User: How does this starting nanobody sit on its target, an RNA pyrophosphohydrolase from Alphaproteobacteria?

Target: MIAAADSPPKGYRLGAGVMVVNGAGLAFVAERSDAPGAWQMPQGGLSHGESPEEAAYRELEEETGITSVERLAEVPGWLTYDFPAEVAAGRWKGKWRGQSQRWFLARFTGPEDEIDLGKADAEFRDWRWVDVGIVPDLIIAWKQPLYHTVVQHFLPIIRTVTDSPSAHS

Starting binder: QVQLQESGGGLVQSGGSLRLSCAASRNIISGAIMGWYRQAPGNQRELVASIFSRGDISYVDSVKGRFTISRDIAENTVYLQMNSLNPEDTAVYYCKGVLLGSRTADAYWGKGTQVTVSS

The predicted pose of the binder on its target:
Amino acid sequence: MIAAADSPPKGYRLGAGVMVVNGAGLAFVAERSDAPGAWQMPQGGLSHGESPEEAAYRELEEETGITSVERLAEVPGWLTYDFPAEVAAGRWKGKWRGQSQRWFLARFTGPEDEIDLGKADAEFRDWRWVDVGIVPDLIIAWKQPLYHTVVQHFLPIIRTVTDSPSAHS
Amino acid sequence: QVQLQESGGGLVQSGGSLRLSCAASRNIISGAIMGWYRQAPGNQRELVASIFSRGDISYVDSVKGRFTISRDIAENTVYLQMNSLNPEDTAVYYCKGVLLGSRTADAYWGKGTQVTVSS
């Protein structure tokens, strides 16, 4: 678990992500092209002048083709984690200590054929709907505390929207 | 049905080493995401290390350089070699396996093994 902060700390790459659930309360996860066998939820960095919410849904569409969603909630505040030293030095050349992200919850309302991971250079190579409870088990170790925080925050909300009689009848 | 059984825990002095084993009752290791978790009294259960279905490995920072996760597919076993132990490593250690199917995932927990590091 990690604590949320009112503002992102200095030295962290700003980003946003989205947990997408379907009508059965299952979460969307996708297999990383750069790390086959590891899965994650859609996420990415903020562009210049972009709000976290704009970034989250832009990244969702860019990475997965998903646009048909009902936007439900957000985790209040910034969730921050450090990169391992080799990731910071390699990928980011020491520019960033880690990431600081805003996280959003959305319900998928479209047909499954809307999901399109794209062509070569795609972020993801496959996708699944899975039980929300196992989502943190699928992510690389140093991101898992963030994923536990996101799941813990959204799980009560997910239960509310999937227990509605109109959602099932 | 898959059962996971941990072994190798015990009492060890600070600076010492232990090797934990996690034996699966069925041949699942090559297809599963396998992880070691630990839970100290009063804390939430935390991931320590993972080995993914295609062999990629990741660790939390607190154990990097001291702990090594590995697997032996032929023996249907996952290991955690723990070196340079300190009292903060005292916890119950659990093995977990996750198999992703075409629609849902199955998760399996071991019963845990106690590791106690004395000063």
């Amino acid at each position: 678990m990690i604590a949320a902060a009112d503002s992102p700390p200095k030295g962290y790459r700003l980003g946003a992500g989205v947990m997408v659930v379907n009508g059965a309360g299952l979460a969307f996860v996708a297999e990383r092209s750069d790390a086959p066998g590891a899965w994650q939820m859609p996420q990415g960095g903020l562009s210049h002048g972009e709000s976290p919410e704009e970034a989250a849904y832009r990244e969702l569409e860019e990475e997965t083709g998903i646009t048909s969603v009902e936007r439900l909630a957000e985790v209040p505040g910034w969730l921050t984690y450090d990169f391992p030293a080799e990731v910071a030095a390699g990928r980011w050349k020491g520019k960033w200590r880690g990431q600081s992200q805003r996280w959003f919850l959305a319900r998928f309302t479209g047909p499954e054929d809307e999901i399109d991971l794209g062509k070569a250079d795609a972020e993801f190579r496959d996708w699944r709907w899975v039980d929300v409870g196992i989502v943190p088990d699928l992510i690389i170790a140093w991101k898992q505390p963030l994923y536990h925080t996101v799941v813990q925050h959204f799980l009560p909300i997910i239960r509310t929207v999937t227990d509605s009689p109109s959602a099932h009848s | 049905q898959v059962q996971l059984q941990e072994s190798g825990g015990g009492l060890v002095q600070s600076g010492g080493s232990l090797r934990l084993s996690c034996a699966a009752s069925r041949n699942i290791i090559s297809g599963a995401i396998m992880g070691w978790y630990r839970q100290a009294p009063g804390n939430q259960r935390e991931l320590v290390a993972s080995i993914f279905s295609r062999g990629d490995i990741s660790y939390v920072d607190s154990v990097k350089g001291r702990f090594t996760i590995s697997r032996d597919i032929a023996e249907n076993t996952v290991y955690l070699q723990m070196n340079s132990l300190n009292p903060e490593d005292t916890a119950v250690y659990y093995c977990k396996g996750v198999l992703l199917g075409s629609r849902t995932a199955d998760a399996y927990w071991g019963k845990g093994t106690q590791v106690t590091v004395s000063s």

Expert: Every structure and binding effect here is computed, not measured. Numbering runs sequentially along each chain, without an antibody scheme.

In the binder's CDR2 loop, Phe52 lies against target Gly37, Ala38, Ile139 and Ile140, Arg54 meets target Pro36, and Ser58 hydrogen-bonds to the backbone of target Ala141. In CDR3, Lys96 and Val98 meet target Asp137, Leu100 touches target Trp39 and Leu138, Gly101 hydrogen-bonds to target Arg128, and Ala105 rests on target Ile134. CDR1's Ile33 also touches target Leu138, while the framework reaches target Glu86, Asp137, Ala141 and Gln144.

Each variant is compared with its parent, the best design so far.

User: Were the binder to carry isoleucine in place of Leu100 and serine in place of Thr104, how would it fare?

Expert: It is predicted to be on par with the parent, which stays. Binder Ile100 keeps target Trp39 and Leu138 and adds Arg128, while Ser104 loses a faint contact with target Trp129. Elsewhere, binder Val98 shifts from target Asp137 to Ile134, and binder Tyr37 loses its hydrogen bond to target Gln144. A similarly sized aliphatic side chain seems acceptable at position 100.

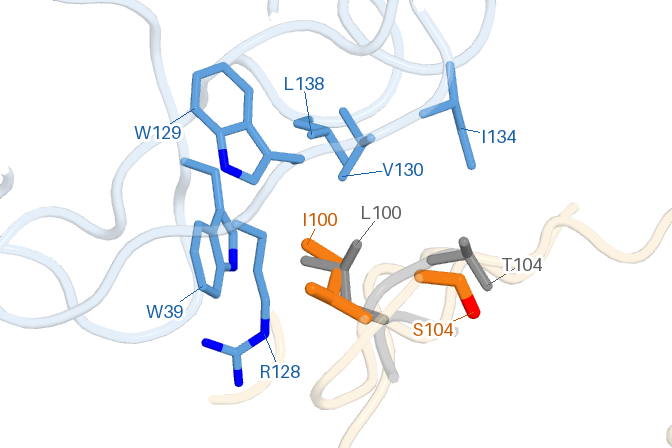
Isoleucine in place of Leu100 and serine in place of Thr104 near target Trp39, Trp129 and Leu138, with old side chains gray, new ones orange and target residues blue. In every panel, a dashed line is a polar contact in that particular model; the text follows the consensus of the predictions, so the two can differ.

User: Does leucine in place of Phe52 improve or worsen binding?

Expert: It worsens predicted binding greatly. The parent's ring spans target Gly37, Ala38, Ile139 and Ile140, whereas the variant has no reliable pose. Leucine is hydrophobic too, but may lack the flat surface to cover both target loops.

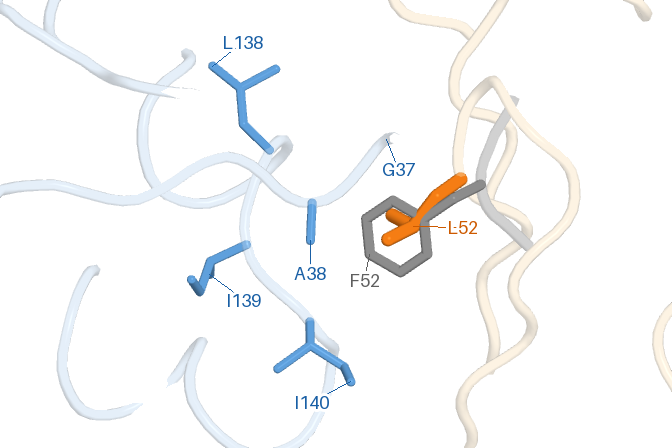
Leucine in place of Phe52, with target Gly37, Ala38, Ile139 and Ile140.

User: Does tyrosine in place of Thr104 make the binder less effective?

Expert: Yes, it is predicted to be less effective. Either side chain at this CDR3 position only grazes target Trp129. Binder Tyr37 loses its bond to target Gln144, and binder Val98 leaves target Asp137, but the neutral variant shares those losses, so the contacts don't explain the decline.

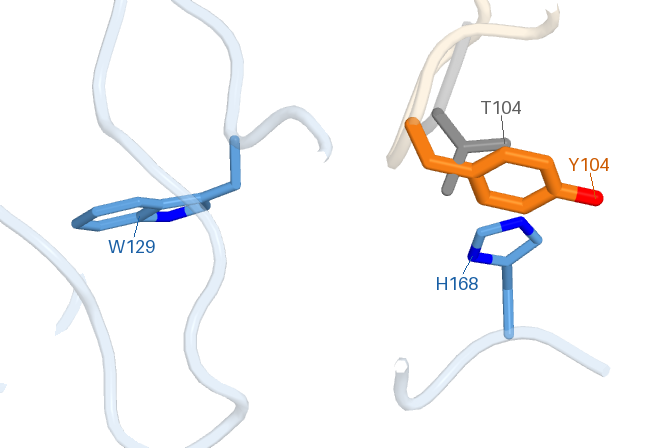
Tyrosine in place of Thr104, with target Trp129 and His168.

User: Would the binder do better or worse with histidine in place of Arg54?

Expert: Worse, by prediction. Binder Arg54 leans on target Pro36, close to the like charge of target Arg125. Mostly neutral histidine might ease that repulsion, yet the variant cannot be placed with confidence. Perhaps length or positive charge is useful here.

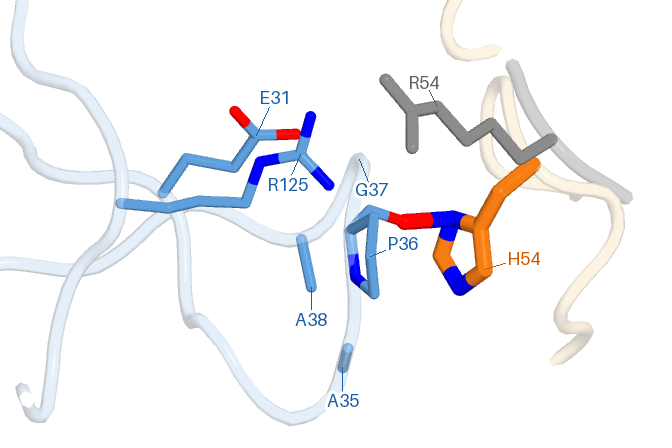
Histidine in place of Arg54, with target Glu31, Pro36 and Arg125.

User: Before I order methionine in place of Phe52, does it hurt binding?

Expert: Yes, modelled binding suffers badly. No dependable pose shows whether methionine keeps the ring's contacts around target Gly37 and Ile140. A flexible chain seems a poor substitute for a rigid aromatic face.

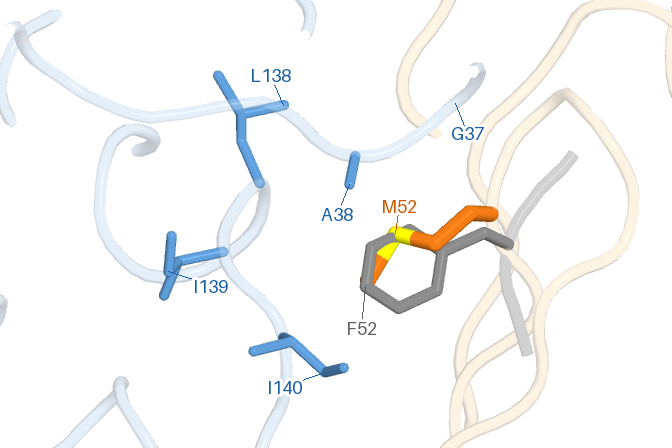
Methionine in place of Phe52, with target Gly37, Ala38, Ile139 and Ile140.

User: How would a variant fare with tyrosine in place of Ser53 and tryptophan in place of Tyr59?

Expert: It is expected to bind worse than the parent. Both CDR2 residues are peripheral: Ser53 brushes target Gly37, and Tyr59 brushes target Ala141 and Trp142. The variant's placement is uncertain. Added bulk may crowd the rim, though neither swap can be blamed alone.

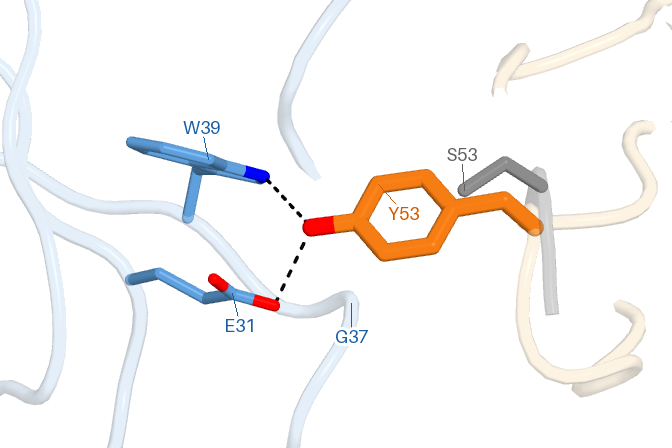
Tyrosine in place of Ser53, with target Glu31, Gly37 and Trp39.

User: Can you tell me whether arginine in place of Leu100, with glutamine in place of Arg103, improves or worsens binding?

Expert: The pair worsens predicted binding sharply. In the parent, Leu100 nestles against target Trp39 and Leu138, while binder Arg103 hardly reaches target Trp129. No convincing pose emerges. Putting a charge on that hydrophobic patch is a plausible cause, but the swaps aren't separated.

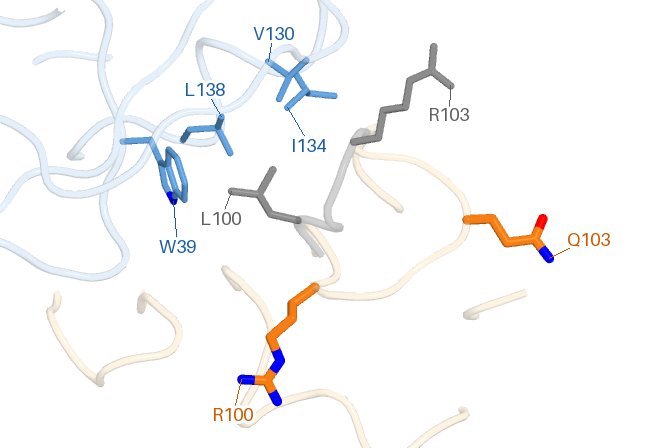
Arginine in place of Leu100 and glutamine in place of Arg103, laid onto the parent's pose, with target Trp39 and Leu138.

User: Do glycine in place of Phe52 and glycine in place of Asp56 render the binder less effective?

Expert: Yes, far less effective in the prediction. The variant lacks both the ring covering target Gly37, Ala38, Ile139 and Ile140 and the aspartate skimming target Ala35 and Pro36, and its pose is unresolved. Lost packing and a floppier CDR2 could both contribute.

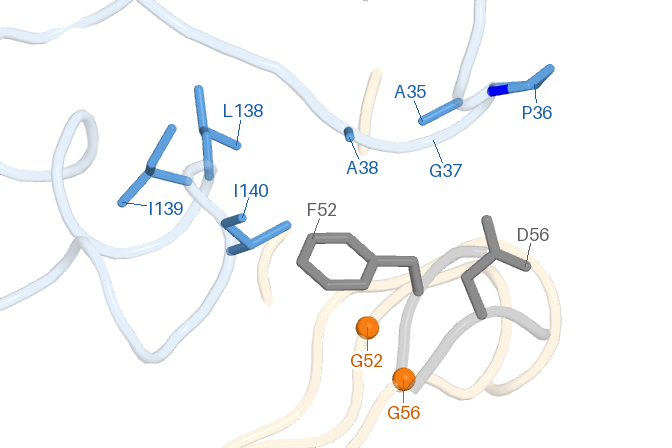
Glycines in place of Phe52 and Asp56, with target Ala35, Gly37 and Ile140.

User: Is binding better or worse with valine in place of Lys96?

Expert: Much worse, as computed. Binder Lys96 lies against Asp137 on a target helix and forms a salt bridge with it. Short, uncharged valine cannot make that pairing, and the variant has no trustworthy pose, suggesting that the bridge anchors CDR3.

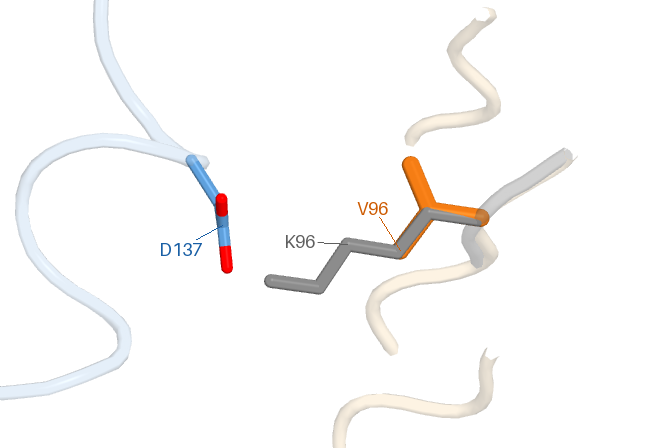
Valine in place of Lys96, laid onto the parent's pose, with target Asp137.

User: Before lysine in place of Val98 and valine in place of Thr104 go on the order sheet, do they hurt binding?

Expert: Yes, predicted binding suffers severely. Binder Val98 sits against target Asp137, while binder Thr104 scarcely meets target Trp129. Lysine might seem a natural partner for aspartate, but no clear pose results. It may be too long for the space, although the other swap could contribute.

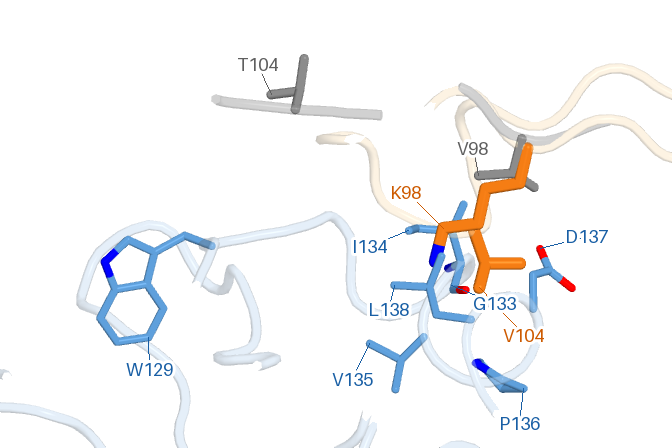
Lysine in place of Val98 and valine in place of Thr104, laid onto the parent's pose, with target Trp129, Ile134 and Asp137.

User: Were the binder to carry threonine in place of Ala105, how would it compare?

Expert: It is predicted to bind better, and becomes the new parent. This CDR3 position rests on target Ile134 before and after. Threonine's extra methyl and hydroxyl may fit the surface more fully, but the unchanged contacts offer no clear explanation.

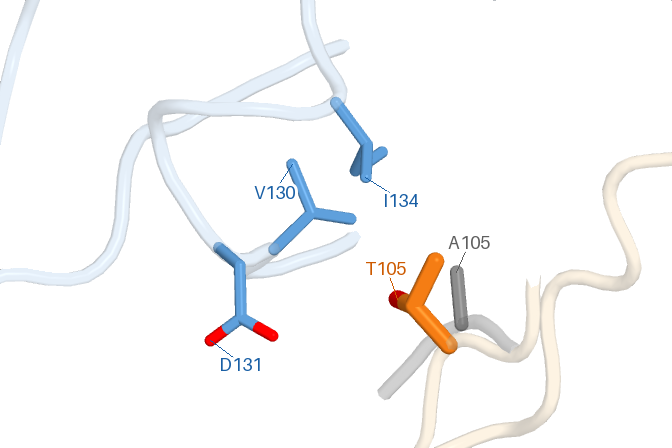
Threonine in place of Ala105, with target Val130, Asp131 and Ile134.

User: Do phenylalanine in place of Ser58 and asparagine in place of Val98 improve or worsen binding?

Expert: They worsen computed binding greatly. The parent's Ser58 fits against target Ile140 and Ala141, hydrogen-bonding to the latter's backbone, and its Val98 touches target Asp137. The variant cannot be positioned reliably. Trading the hydroxyl for a bulky ring, or making position 98 polar, could each be costly.

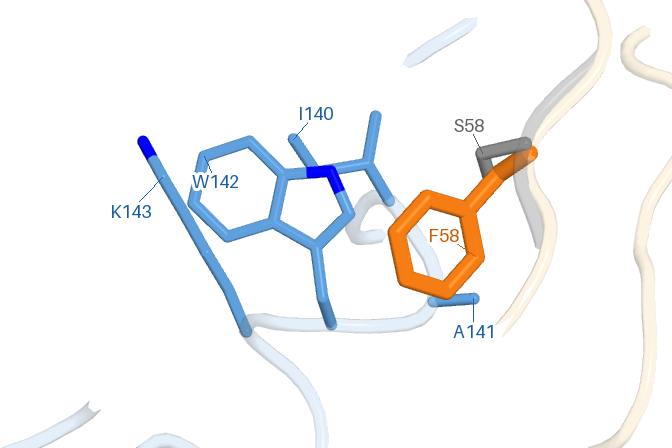
Phenylalanine in place of Ser58, laid onto the parent's pose, with target Ile140 and Ala141.

User: Does isoleucine in place of Phe52 make the binder less effective?

Expert: Yes, it is predicted to be far less effective. The ring's seat across target Gly37, Ala38, Ile139 and Ile140 gives way to an uncertain pose. Together with leucine and methionine, this suggests that hydrophobicity alone is insufficient here.

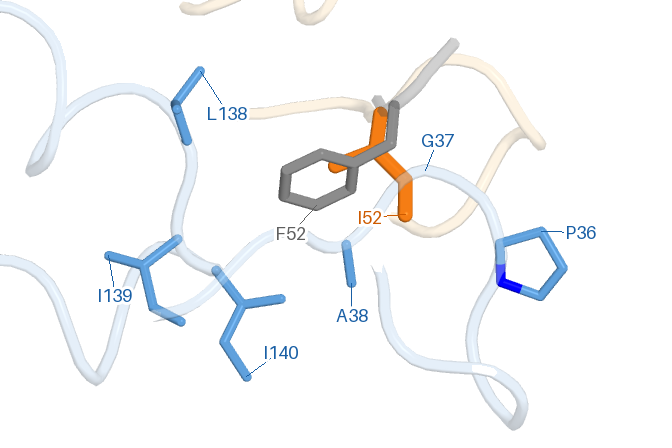
Isoleucine in place of Phe52, with target Gly37, Ala38, Ile139 and Ile140.

User: Would it bind better or worse with histidine in place of Phe52 and glutamate in place of Asp56?

Expert: Far worse, according to the prediction. In this parent, Phe52 bridges the same target loops and Asp56 touches target Ala35, while the variant has no credible placement. Histidine's ring may be too small and polar, though the longer acid's effect can't be separated.

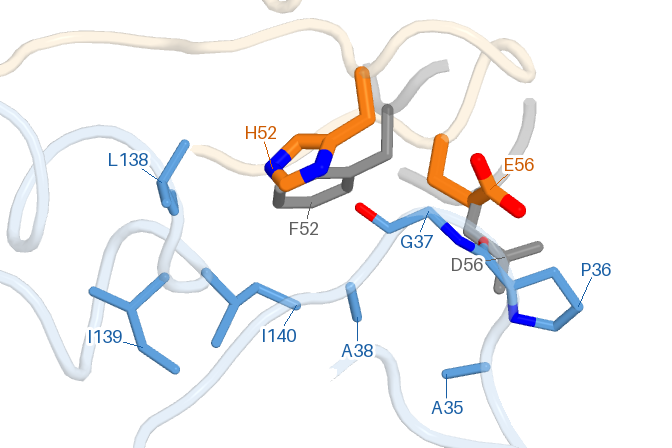
Histidine in place of Phe52 and glutamate in place of Asp56, with target Ala35, Gly37 and Ile140.

User: Before I order tryptophan in place of Leu100, does it hurt binding?

Expert: Yes, expected binding falls steeply. Leucine fits against target Trp39 and Leu138, but with tryptophan the pose is in doubt. Since the earlier variant carrying isoleucine here is neutral, excess bulk is a reasonable inference.

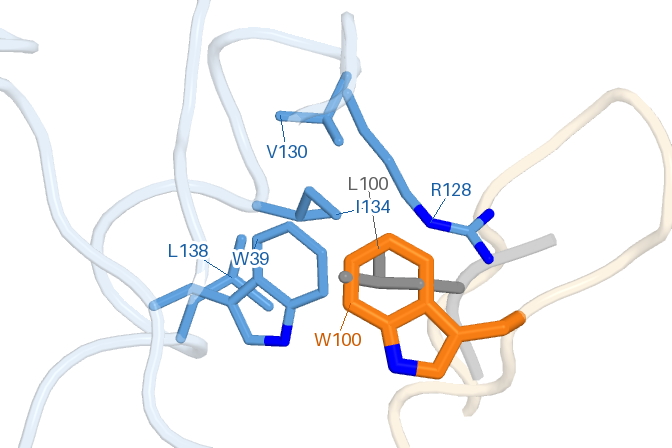
Tryptophan in place of Leu100, with target Trp39, Val130 and Leu138.

User: How would the binder fare with lysine in place of Arg54 and arginine in place of Ser102?

Expert: It is predicted to fare far better, so both swaps join Thr105 in the parent. Binder Lys54 keeps target Pro36, adds Gly37, and in this pose avoids target Arg125.

In CDR3, Ser102 only grazes target Arg128. Arg102 forms a salt bridge with target Asp126, lies against target Trp127 and hydrogen-bonds to its backbone, and pairs backbone to backbone with target Trp129, despite the like charge of target Arg128 nearby. Binder Leu100 also gains target Arg128 and Val130, and binder Arg103 gains a salt bridge with target Glu112. This wider network plausibly explains the gain, but neither swap is isolated.

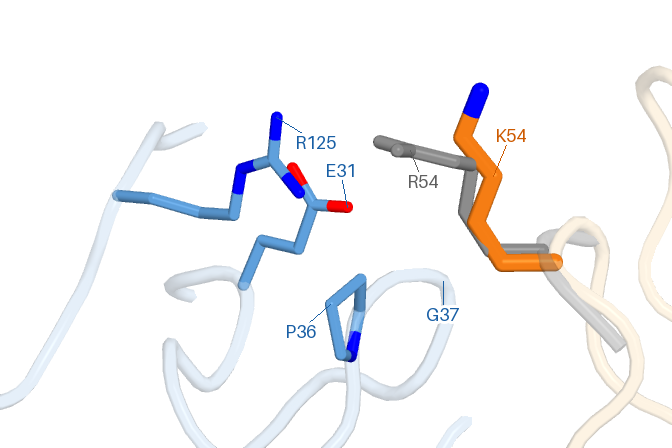
Lysine in place of Arg54, with target Glu31, Pro36, Gly37 and Arg125.

User: Do leucine in place of Asp56 and tyrosine in place of Arg103 improve or worsen binding?

Expert: They improve predicted binding, and both are kept. Binder Asp56 only skims target Asp34, Ala35 and Pro36, whereas Leu56 settles against that alanine. Binder Tyr103 keeps target Trp129 and trades the salt bridge with target Glu112 for a hydrogen bond and packing. Binder Lys54 gains a salt bridge with target Glu31, though it also nears target Arg125. Better nonpolar contact at either swapped position may be responsible.

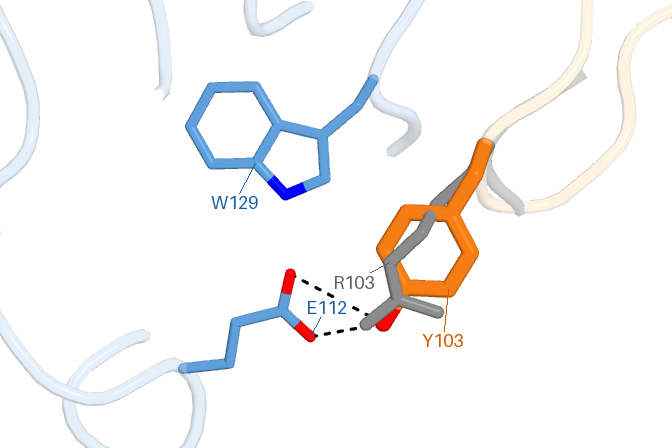
Tyrosine in place of Arg103, with target Glu112 and Trp129.

User: Which design is best overall, and what does this target want?

Expert: That last variant, carrying Lys54, Leu56, Arg102, Tyr103 and Thr105, is predicted to bind far better than the start, with a confidently modelled interface.

Final binder: QVQLQESGGGLVQSGGSLRLSCAASRNIISGAIMGWYRQAPGNQRELVASIFSKGLISYVDSVKGRFTISRDIAENTVYLQMNSLNPEDTAVYYCKGVLLGRYTTDAYWGKGTQVTVSS

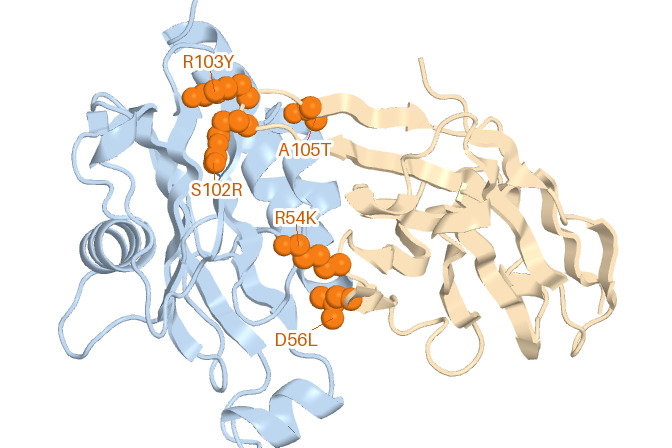
The whole final complex, with the target pale blue, the binder pale orange and side chains that differ from the start as orange spheres.

The predictions favor keeping the binder's core: phenylalanine at 52 across target Gly37, Ala38, Ile139 and Ile140, lysine at 96 against target Asp137, and a medium aliphatic side chain at 100 on target Trp39 and Leu138. Serine at 58 and valine at 98 also seem worth keeping, though that evidence comes from paired swaps.

Around that core, they favor threonine at binder position 105, which in the final design touches target Ile134 and hydrogen-bonds to the backbone of target Asp131. The other gains come in pairs: lysine at 54 near target Glu31 with arginine at 102 reaching target Asp126, and leucine at 56 on target Ala35 with tyrosine at 103 against target Glu112 and Trp129.

On the binder, they disfavor aliphatic replacements or methionine at 52, histidine at 54, valine at 96, tryptophan at 100 and tyrosine at 104. Less directly, they warn against glycine or histidine at 52, added bulk at 53, 58 and 59, and polar or charged side chains at 98 and 100.